The target was the putative regulatory protein CYB_0055 from bacteria. Its binding site spanned loops, strands and helices, with exposed aromatic residues, glycines and several arginines.

Target sequence: MDTRLINIGFGNIVAAGRVVAIVSPESAPIKRIISDARERGQLIDATYGRRTRAVIITDSGHVILSAIQPETVANRFLTAKPGLSEETE

Starting antibody Fv: VH: EVQLVQSGAEVKKPGASVKVSCKASGYTSTKVAYHWVRQAPGQGLEWIGYIVPKIGYTTYRRKFQGRVTMTADTSTSTVYMELSSLRSEDTAVYYCARTRYIRETGTYKTYWGQGTLVTVSS VL: DVQVTQSPSSLSASVGDRVTITCRSSQSLLDSYYDYELSWYLHKPGKAPQLLIYEVSNRASGVPDRFSGSGSGTDFTLTISSLQPEDFATYYCQQESELTSTFGQGTKVEIK

The predicted pose of the binder on its target:
């Protein structure tokens, strides 16, 4: 029962317990995964016009695109706090 | 090709509000963020905030929090920025902008409105 | 908000000169909790700003190769290898994240 919520940009949230992998979009196999998910209606594009940096694969088979680097998303998993993370000054 | 056309110049008194519009023409996506940036006379560029029209998500620079409201009308492809409690230092050219990564060329393309002069004078 | 500060505020140069502009952020942009990006813009009076460099070192579409960007952490540099007449303008660095953005105060490049 992992109840952590991870911000993946633009106020979008993913449930940490449902994530299988966080990968780079650069390789041909991953690009095929993205296109296959789009074709079956399971692609969630949360990049909002920015370049895709991370591909988040969920245990439901949904694929989520984020403009946040894979290393940053992974680090948010390691340091996650309850609720959303916000920049403060 | 996307074009951003802004509403015309405004003259306002201190304490009033102004609402600037930015209409996108051509093929546009409601999932792309639209930014607002201003430049006061003799000053540099100043970022105000952005809106993602599809989901209504907004974020504002702290200095404008409480005075700025950004909205969108997706049926007309128009975004709006309203700034309230105007002061003389709010006199500036206000720009809307969007930047989109173009996968086919492997680079970003930027689109800027022509700018809207807002003059605040007593 | 993360602040960025440019140096110099202005400079005079001749066509053909190498020009270097620096941008320093108030905190490291390598912060692993936030995903910060650093860009450079060119702005001429009466025209819309033009994106030159995104993600520190990548040239935007149509930007000549005399423009280059570099840096990491808190210190970033825009370099114009051989200044051309059309390059006399004001240059801005910009940091941004999914939450906020700020511009530097600008660097005006003037003809000597």
């Amino acid at each position: 029962m992992d109840t952590r919520l991870i911000n993946i940009g633009f106020g979008n949230i993913v449930a940490a317990g449902r994530v299988v992998a966080i990968v780079s979009p650069e390789s041909a196999p991953i690009k095929r995964i993205i296109s296959d998910a789009r074709e079956r209606g399971q692609l969630i594009d949360a990049t909002y016009g920015r370049r895709t940096r991370a591909v988040i694969i969920t245990d439901s088979g949904h694929v989520i695109l984020s403009a946040i680097q894979p290393e940053t998303v992974a680090n948010r998993f390691l340091t996650a706090k309850p609720g959303l993370s916000e920049e403060t000054e | 090709e996307v074009q951003l056309v802004q509403s015309g110049a405004e003259v306002k008194k201190p304490g009033a509000s102004v609402k600037v519009s930015c209409k996108a023409s051509g093929y546009t996506s409601t999932k792309v963020a639209y930014h607002w940036v201003r430049q006061a006379p003799g000053q540099g560029l100043e970022w105000i905030g952005y809106i993602v029209p599809k989901i209504g998500y907004t974020t504002y620079r702290r200095k404008f929090q409480g005075r700025v409201t950004m909205t969108a009308d997706t049926s007309t492809s128009t975004v709006y920025m309203e700034l309230s409690s105007l002061r003389s230092e709010d006199t500036a050219v206000y720009y809307c902008a969007r930047t989109r990564y173009i996968r086919e060329t492997g680079t970003y393309k930027t689109y800027w409105g022509q700018g809207t002069l807002v003059t605040v004078s007593s | 908000d993360v602040q960025v500060t440019q140096s110099p505020s202005s400079l005079s140069a001749s066509v053909g000169d190498r020009v270097t502009i620096t941008c320093r952020s108030s905190q490291s942009l390598l912060d692993s909790y936030y995903d910060y990006e650093l860009s450079w813009y060119l702005h001429k009076p009466g025209k819309a700003p033009q994106l030159l460099i995104y993600e520190v070192s990548n040239r935007a579409s149509g930007v000549p190769d005399r423009f280059s960007g570099s840096g990491s952490g808190t210190d970033f540099t825009l370099t114009i290898s051989s200044l051309q007449p059309e390059d006399f303008a004001t240059y801005y660095c910009q940091q941004e994240s999914e939450l906020t953005s700020t511009f530097g105060q600008g660097t005006k490049v003037e003809i000597k």

The structures and binding effects described here all came from computation, and experiments might show something different. Antibody residues carry H: for the heavy chain or L: for the light chain and are numbered sequentially along each. Target residues have no prefix.

The first mutant was H:R103L/L:S97N. In CDR-H3, H:Arg103 sat near the like charge of Arg38, while L:Ser97 in CDR-L3 grazed Arg50. The pair was predicted to be tolerated, without gain, and was not kept. H:Leu103 lay against Pro25 and Ile34, but the salt bridge from L:Glu96 to Arg50 disappeared, so losses may have offset any relief from repulsion.

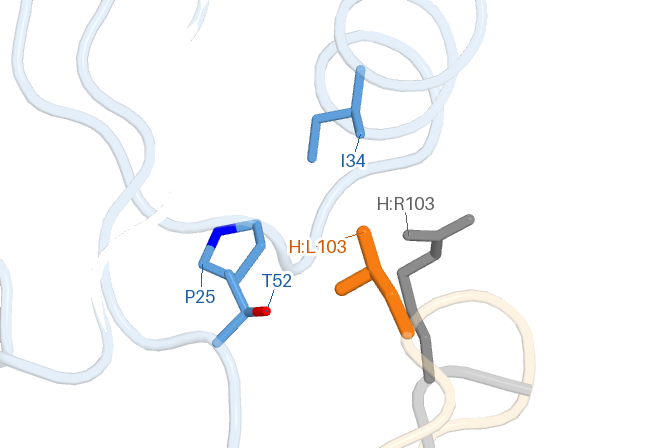
H:R103L near Pro25, Ile34 and Thr52, with the old binder laid onto the new pose, the old side chain gray, the new one orange and target residues blue. Only one of the repeated predictions is pictured each time, with dashes for its possible hydrogen bonds; some don't hold up in repeat predictions, and the text doesn't count them.

In H:V32F/H:I55N, the CDR-H1 valine had brushed Tyr48 and Gly49, and the CDR-H2 isoleucine had rested on Tyr48. This mutant was predicted to be advantageous and became the best design so far. H:Phe32 covered Gly49, and H:Asn55 hydrogen-bonded to the Phe10 backbone. Glycine leaves room for a ring to approach closely, which may have helped, though neither mutation was tested alone.

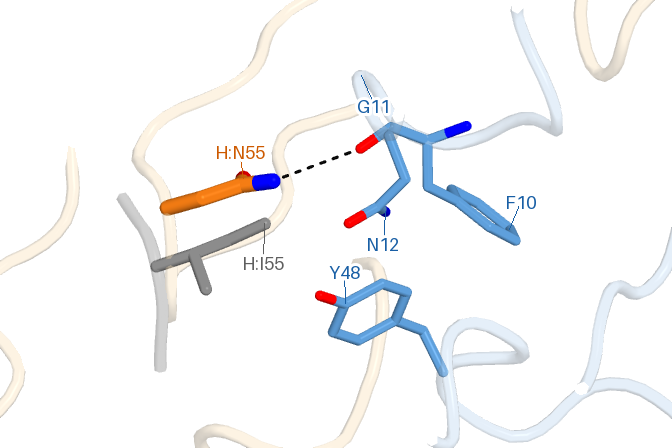
H:I55N beside Phe10, Gly11, Asn12 and Tyr48.

H:Y57L/L:E37I replaced a CDR-H2 tyrosine lying over Phe10 and Gly11 and a CDR-L1 glutamate paired with Arg53. It was predicted to be severely damaging and was discarded. The leucine reached Phe10 but not Gly11, H:Val52 lost its packing against Phe10, and the isoleucine could not form the salt bridge. Either mutation could have contributed.

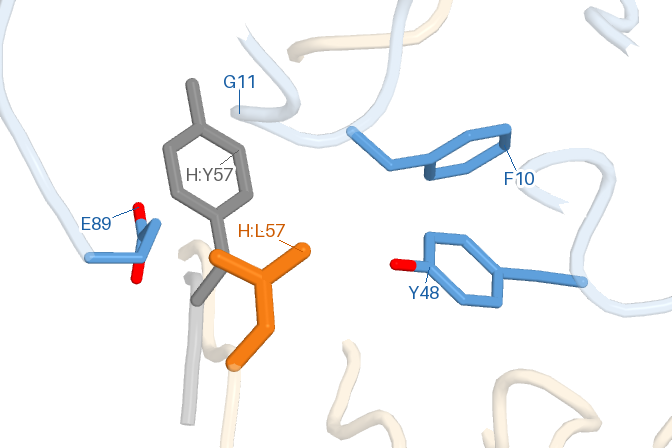
H:Y57L with Phe10, Gly11 and Tyr48.

H:Y57L/L:S32N combined the same leucine with a change to a CDR-L1 serine that hydrogen-bonded to Thr72 and Asn75. This too was predicted to be severely damaging and was dropped. L:Asn32 merely leaned on Asn75, and the packing losses at Phe10 and Gly11 recurred. The shared mutation suggested that a branched leucine was a poor substitute for the long, flat tyrosine.

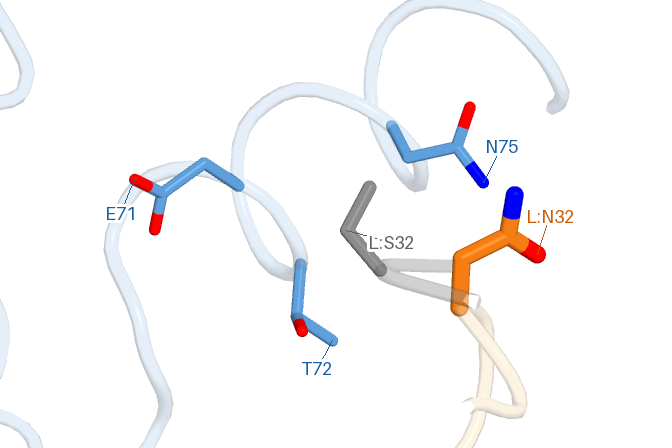
L:S32N near Glu71, Thr72 and Asn75.

Next came H:N55Q/L:D35L. H:Asn55 bonded to the Phe10 backbone, while L:Asp35 in CDR-L1 paired with Arg53, touched Ile68 and hydrogen-bonded to both backbone and side chain of Gln69. Predicted to be damaging, the mutant was set aside. The pose shifted, H:Gln55 bonded to Tyr48, and L:Leu35 found no stable contact. A hydrocarbon side chain probably could not replace the aspartate's polar network.

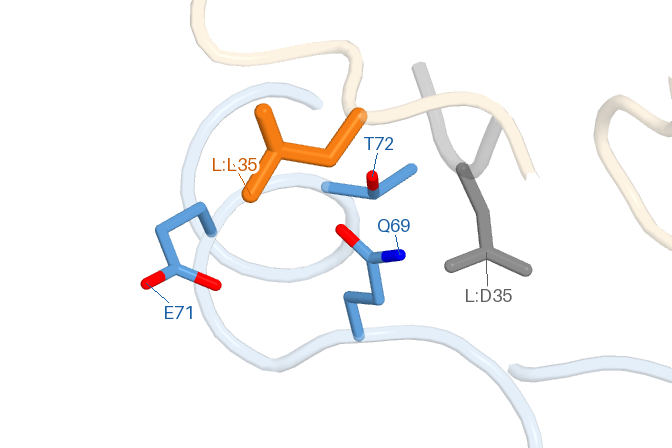
L:D35L near Gln69, Glu71 and Thr72, with the old binder laid onto the new pose.

H:T99L/L:L99K altered a CDR-H3 threonine that skimmed Tyr48 and Gly49 and a CDR-L3 leucine nestled against Gly9, Phe10 and Ile68. It was predicted to be advantageous, and both mutations were carried forward. H:Leu99 made only glancing contacts, as did L:Lys99 with Glu87 and Thr88, while L:Asp35 gained a hydrogen bond to Thr72. Lysine may have suited the target's acidic tail, but the contacts did not clearly explain the gain.

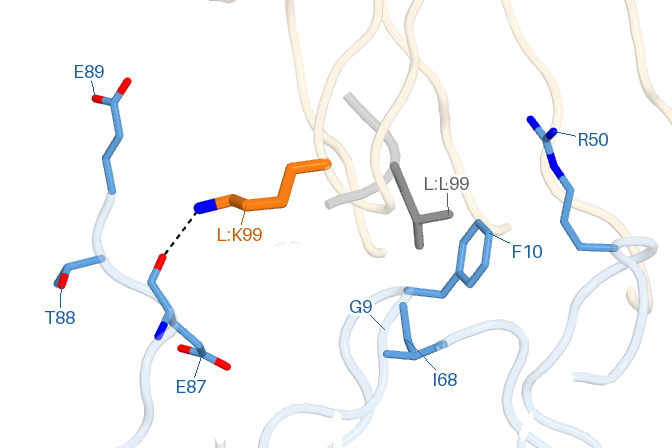
L:L99K with Gly9, Phe10, Ile68, Glu87 and Thr88.

H:K31W/L:E55W introduced two tryptophans. H:Lys31 in CDR-H1 had lightly touched Tyr48 and Gly49, and L:Glu55 in CDR-L2 had formed salt bridges with Arg51 and Arg53. The result was predicted to be severely damaging and was not retained. H:Trp31 made little contact, while L:Trp55 lay against both arginines. Losing their negative partner was a plausible cost.

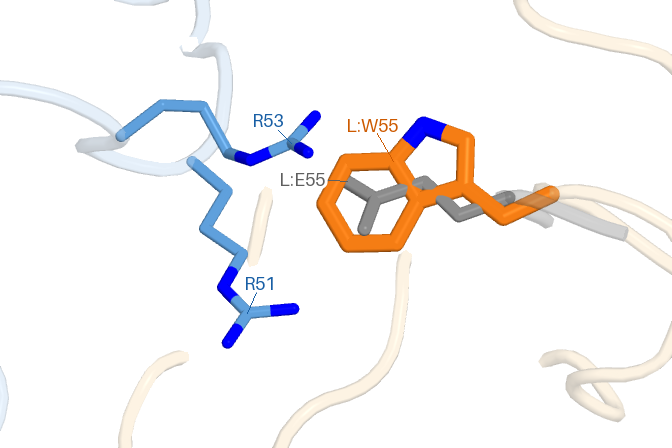
L:E55W beside Arg51 and Arg53.

In H:Y101R/L:K99F, the CDR-H3 tyrosine had packed against Arg50 and Arg51 and shared a backbone hydrogen bond with Gly49, whereas the lysine had only brushed the tail. The pair was predicted to be severely damaging and was rejected. No reliable pose emerged, so new contacts could not be read. Repulsion from placing arginine beside two target arginines was one possible cause.

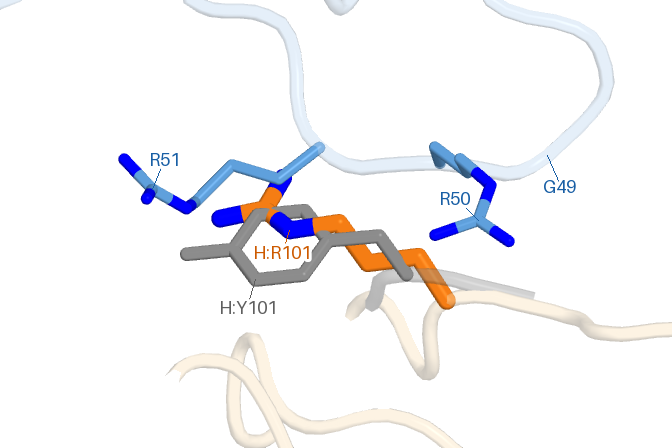
H:Y101R with Gly49, Arg50 and Arg51.

H:Y57M/H:L99H changed the tyrosine over Phe10 and Gly11 and the leucine loosely adjoining Tyr48, Gly49 and Arg50. It was predicted to be damaging, leaving the best design so far unchanged. Methionine kept both contacts and histidine hydrogen-bonded to Arg50, but H:Tyr108 lost its bond to the Arg51 backbone. A flexible chain may have touched the same residues as a ring without fitting as well, although the histidine could also have been responsible.

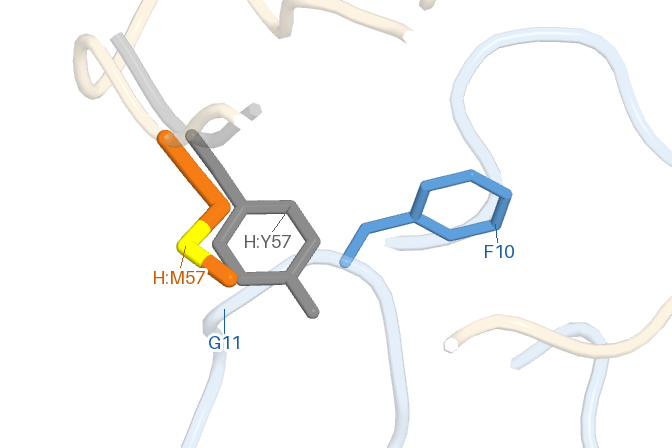
H:Y57M beside Phe10 and Gly11.

H:Y50W/L:D35H replaced a CDR-H2 tyrosine against Phe10 and the aspartate engaging Arg53, Ile68, Gln69 and Thr72. This mutant was predicted to be damaging and was dropped. Tryptophan still met Phe10, but histidine retained only the Ile68 contact, again pointing to the aspartate's charge and hydrogen bonds as the likely loss.

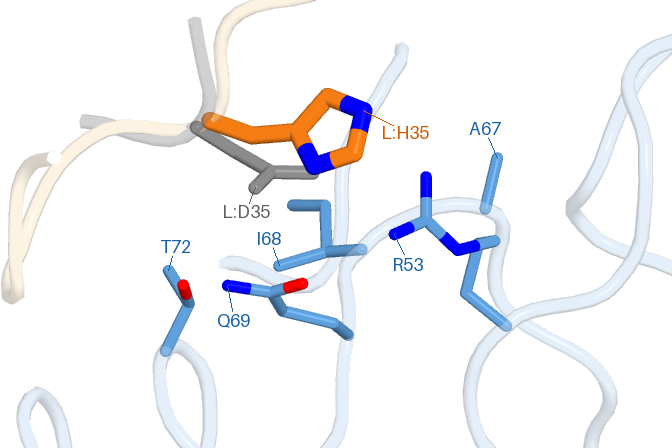
L:D35H among Arg53, Ile68, Gln69 and Thr72.

H:N55T/L:Y33Q exchanged the asparagine bonded to Phe10 and a CDR-L1 tyrosine that held Arg76 through packing and a backbone hydrogen bond. The changes were predicted to be tolerated but were not adopted. Both new residues made only faint contact, suggesting that neither original interaction was essential.

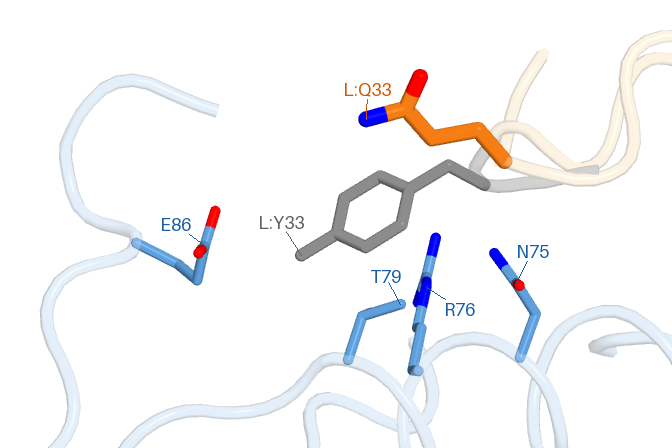
L:Y33Q near Asn75, Arg76 and Thr79.

In H:A33P/H:L99G, the CDR-H1 alanine had touched Phe10 and made a backbone hydrogen bond with Tyr48, and the leucine had grazed Tyr48 through Arg50. Predicted to be severely damaging, the pair was discarded. Proline packed against Phe10 and Tyr48 but lacked the amide hydrogen that a backbone donor needs, and glycine made no lasting contact. The missing bond, a looser CDR-H3, or both may have been responsible.

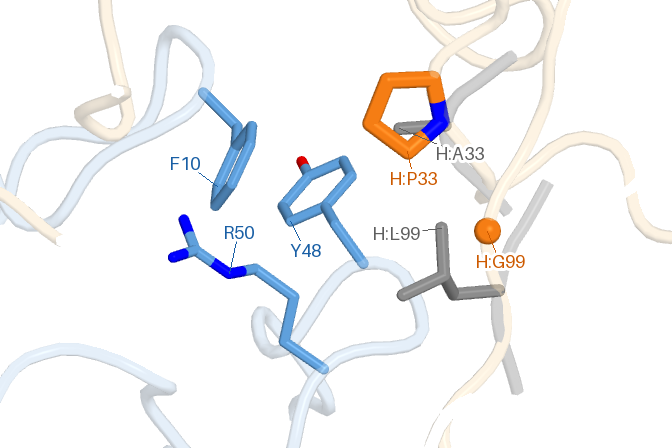
H:A33P/H:L99G with Phe10, Tyr48 and Arg50.

H:S29F/L:Y34R involved a CDR-H1 serine without stable target contact and a CDR-L1 tyrosine at the fringe of Arg76, Thr88 and Glu89. It was predicted to be advantageous and became the best design so far. H:Phe29 did not engage the target either, L:Arg34 remained peripheral, and L:Asp35 lost its bond to Thr72. These contacts left the improvement unexplained.

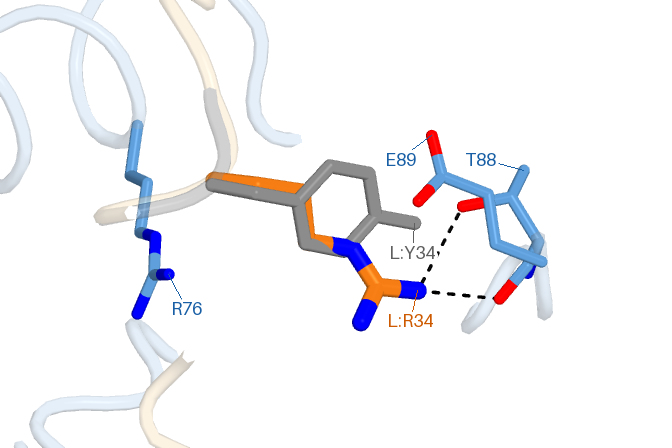
L:Y34R near Arg76, Thr88 and Glu89.

H:Y101F/L:R34Y removed the hydroxyl from the ring beside Gly49, Arg50 and Arg51 and returned the peripheral arginine to tyrosine. The mutant was predicted to be tolerated, with no advantage, and was not kept. H:Phe101 preserved the backbone bond to Gly49 and the packing against Arg51. Unless the two effects cancelled, neither the hydroxyl nor L:Arg34 mattered much.

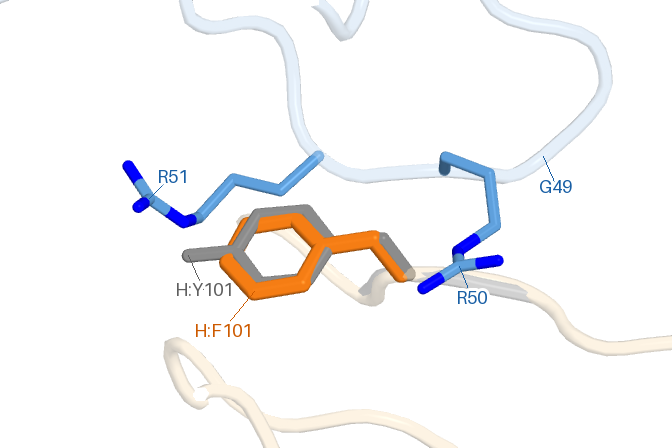
H:Y101F beside Gly49, Arg50 and Arg51.

L:Y36K/L:E37Q changed CDR-L1 neighbors, a tyrosine with no persistent target contact and the glutamate paired with Arg53. They were predicted to be tolerated, and the best design so far stood. Lysine remained unengaged and glutamine only grazed Arg53. That salt bridge seemed dispensable, perhaps because L:Asp35 also paired with Arg53.

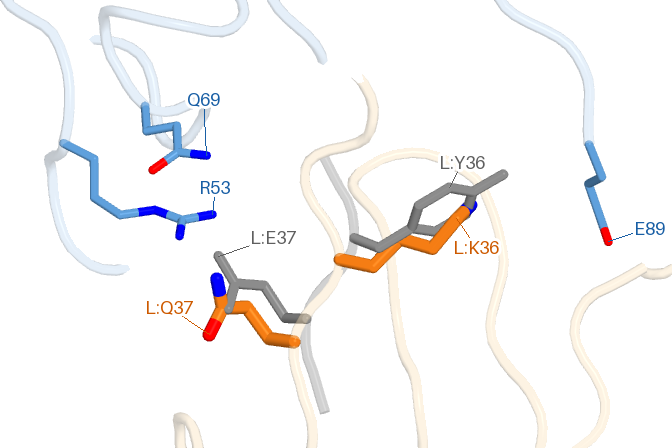
L:Y36K/L:E37Q with Arg53, Gln69 and Glu89.

H:N55V/L:D35L replaced the asparagine at the Phe10 backbone and the aspartate linking Arg53 and Gln69. This combination was predicted to be damaging and was rejected. Valine brushed Phe10, Asn12 and Tyr48, and leucine scarcely reached Gln69. Since similarly shaped threonine had been tolerated at H:55, losing the aspartate was the likelier cause.

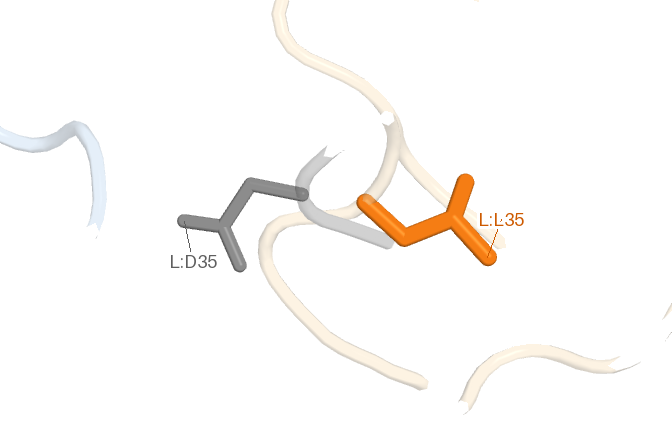
L:D35L, with the old binder laid onto the new pose.

The best design overall carried H:S29F/H:V32F/H:I55N/H:T99L/L:Y34R/L:L99K. It was predicted to be far better than the start, with a confidently modelled interface.

Final sequence: VH: EVQLVQSGAEVKKPGASVKVSCKASGYTFTKFAYHWVRQAPGQGLEWIGYIVPKNGYTTYRRKFQGRVTMTADTSTSTVYMELSSLRSEDTAVYYCARLRYIRETGTYKTYWGQGTLVTVSS VL: DVQVTQSPSSLSASVGDRVTITCRSSQSLLDSYRDYELSWYLHKPGKAPQLLIYEVSNRASGVPDRFSGSGSGTDFTLTISSLQPEDFATYYCQQESEKTSTFGQGTKVEIK

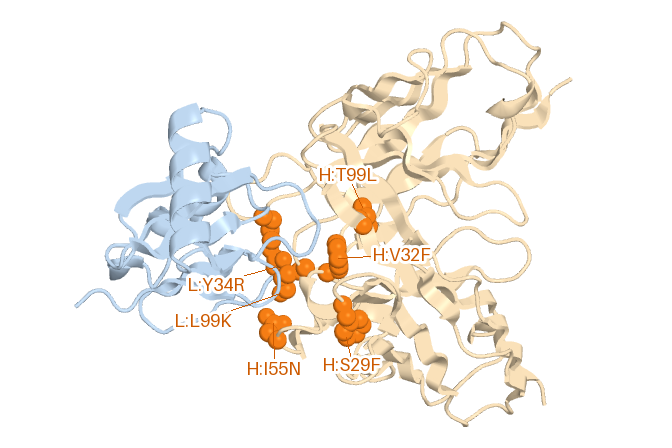
The final complex, with the target pale blue, the binder pale orange and side chains that differ from the start as orange spheres.

For this target, the predictions favored a heavy chain that surrounded Phe10, Gly11, Tyr48 and Gly49 with rings and compact nonpolar side chains: H:Phe32, H:Ala33, H:Tyr50, H:Val52 and especially H:Tyr57. They also favored backbone hydrogen bonds from H:33 to Tyr48 and from H:101 to Gly49, with tyrosine or phenylalanine at H:101 against Arg51. On the light chain, the preferred design faced the arginines with acids: L:Asp35 at Arg53 and Gln69, L:Glu55 at Arg51, and the untested L:Glu96 and L:Glu98 at Arg50 and Arg76. There was more latitude at H:55, H:103, L:33 and L:34, and L:37 accepted glutamine.

Although every mutation came in a pair, the predictions argued against aliphatic replacements at H:57, proline at H:33, arginine at H:101, and trading the acids at L:35 or L:55 for larger neutral side chains.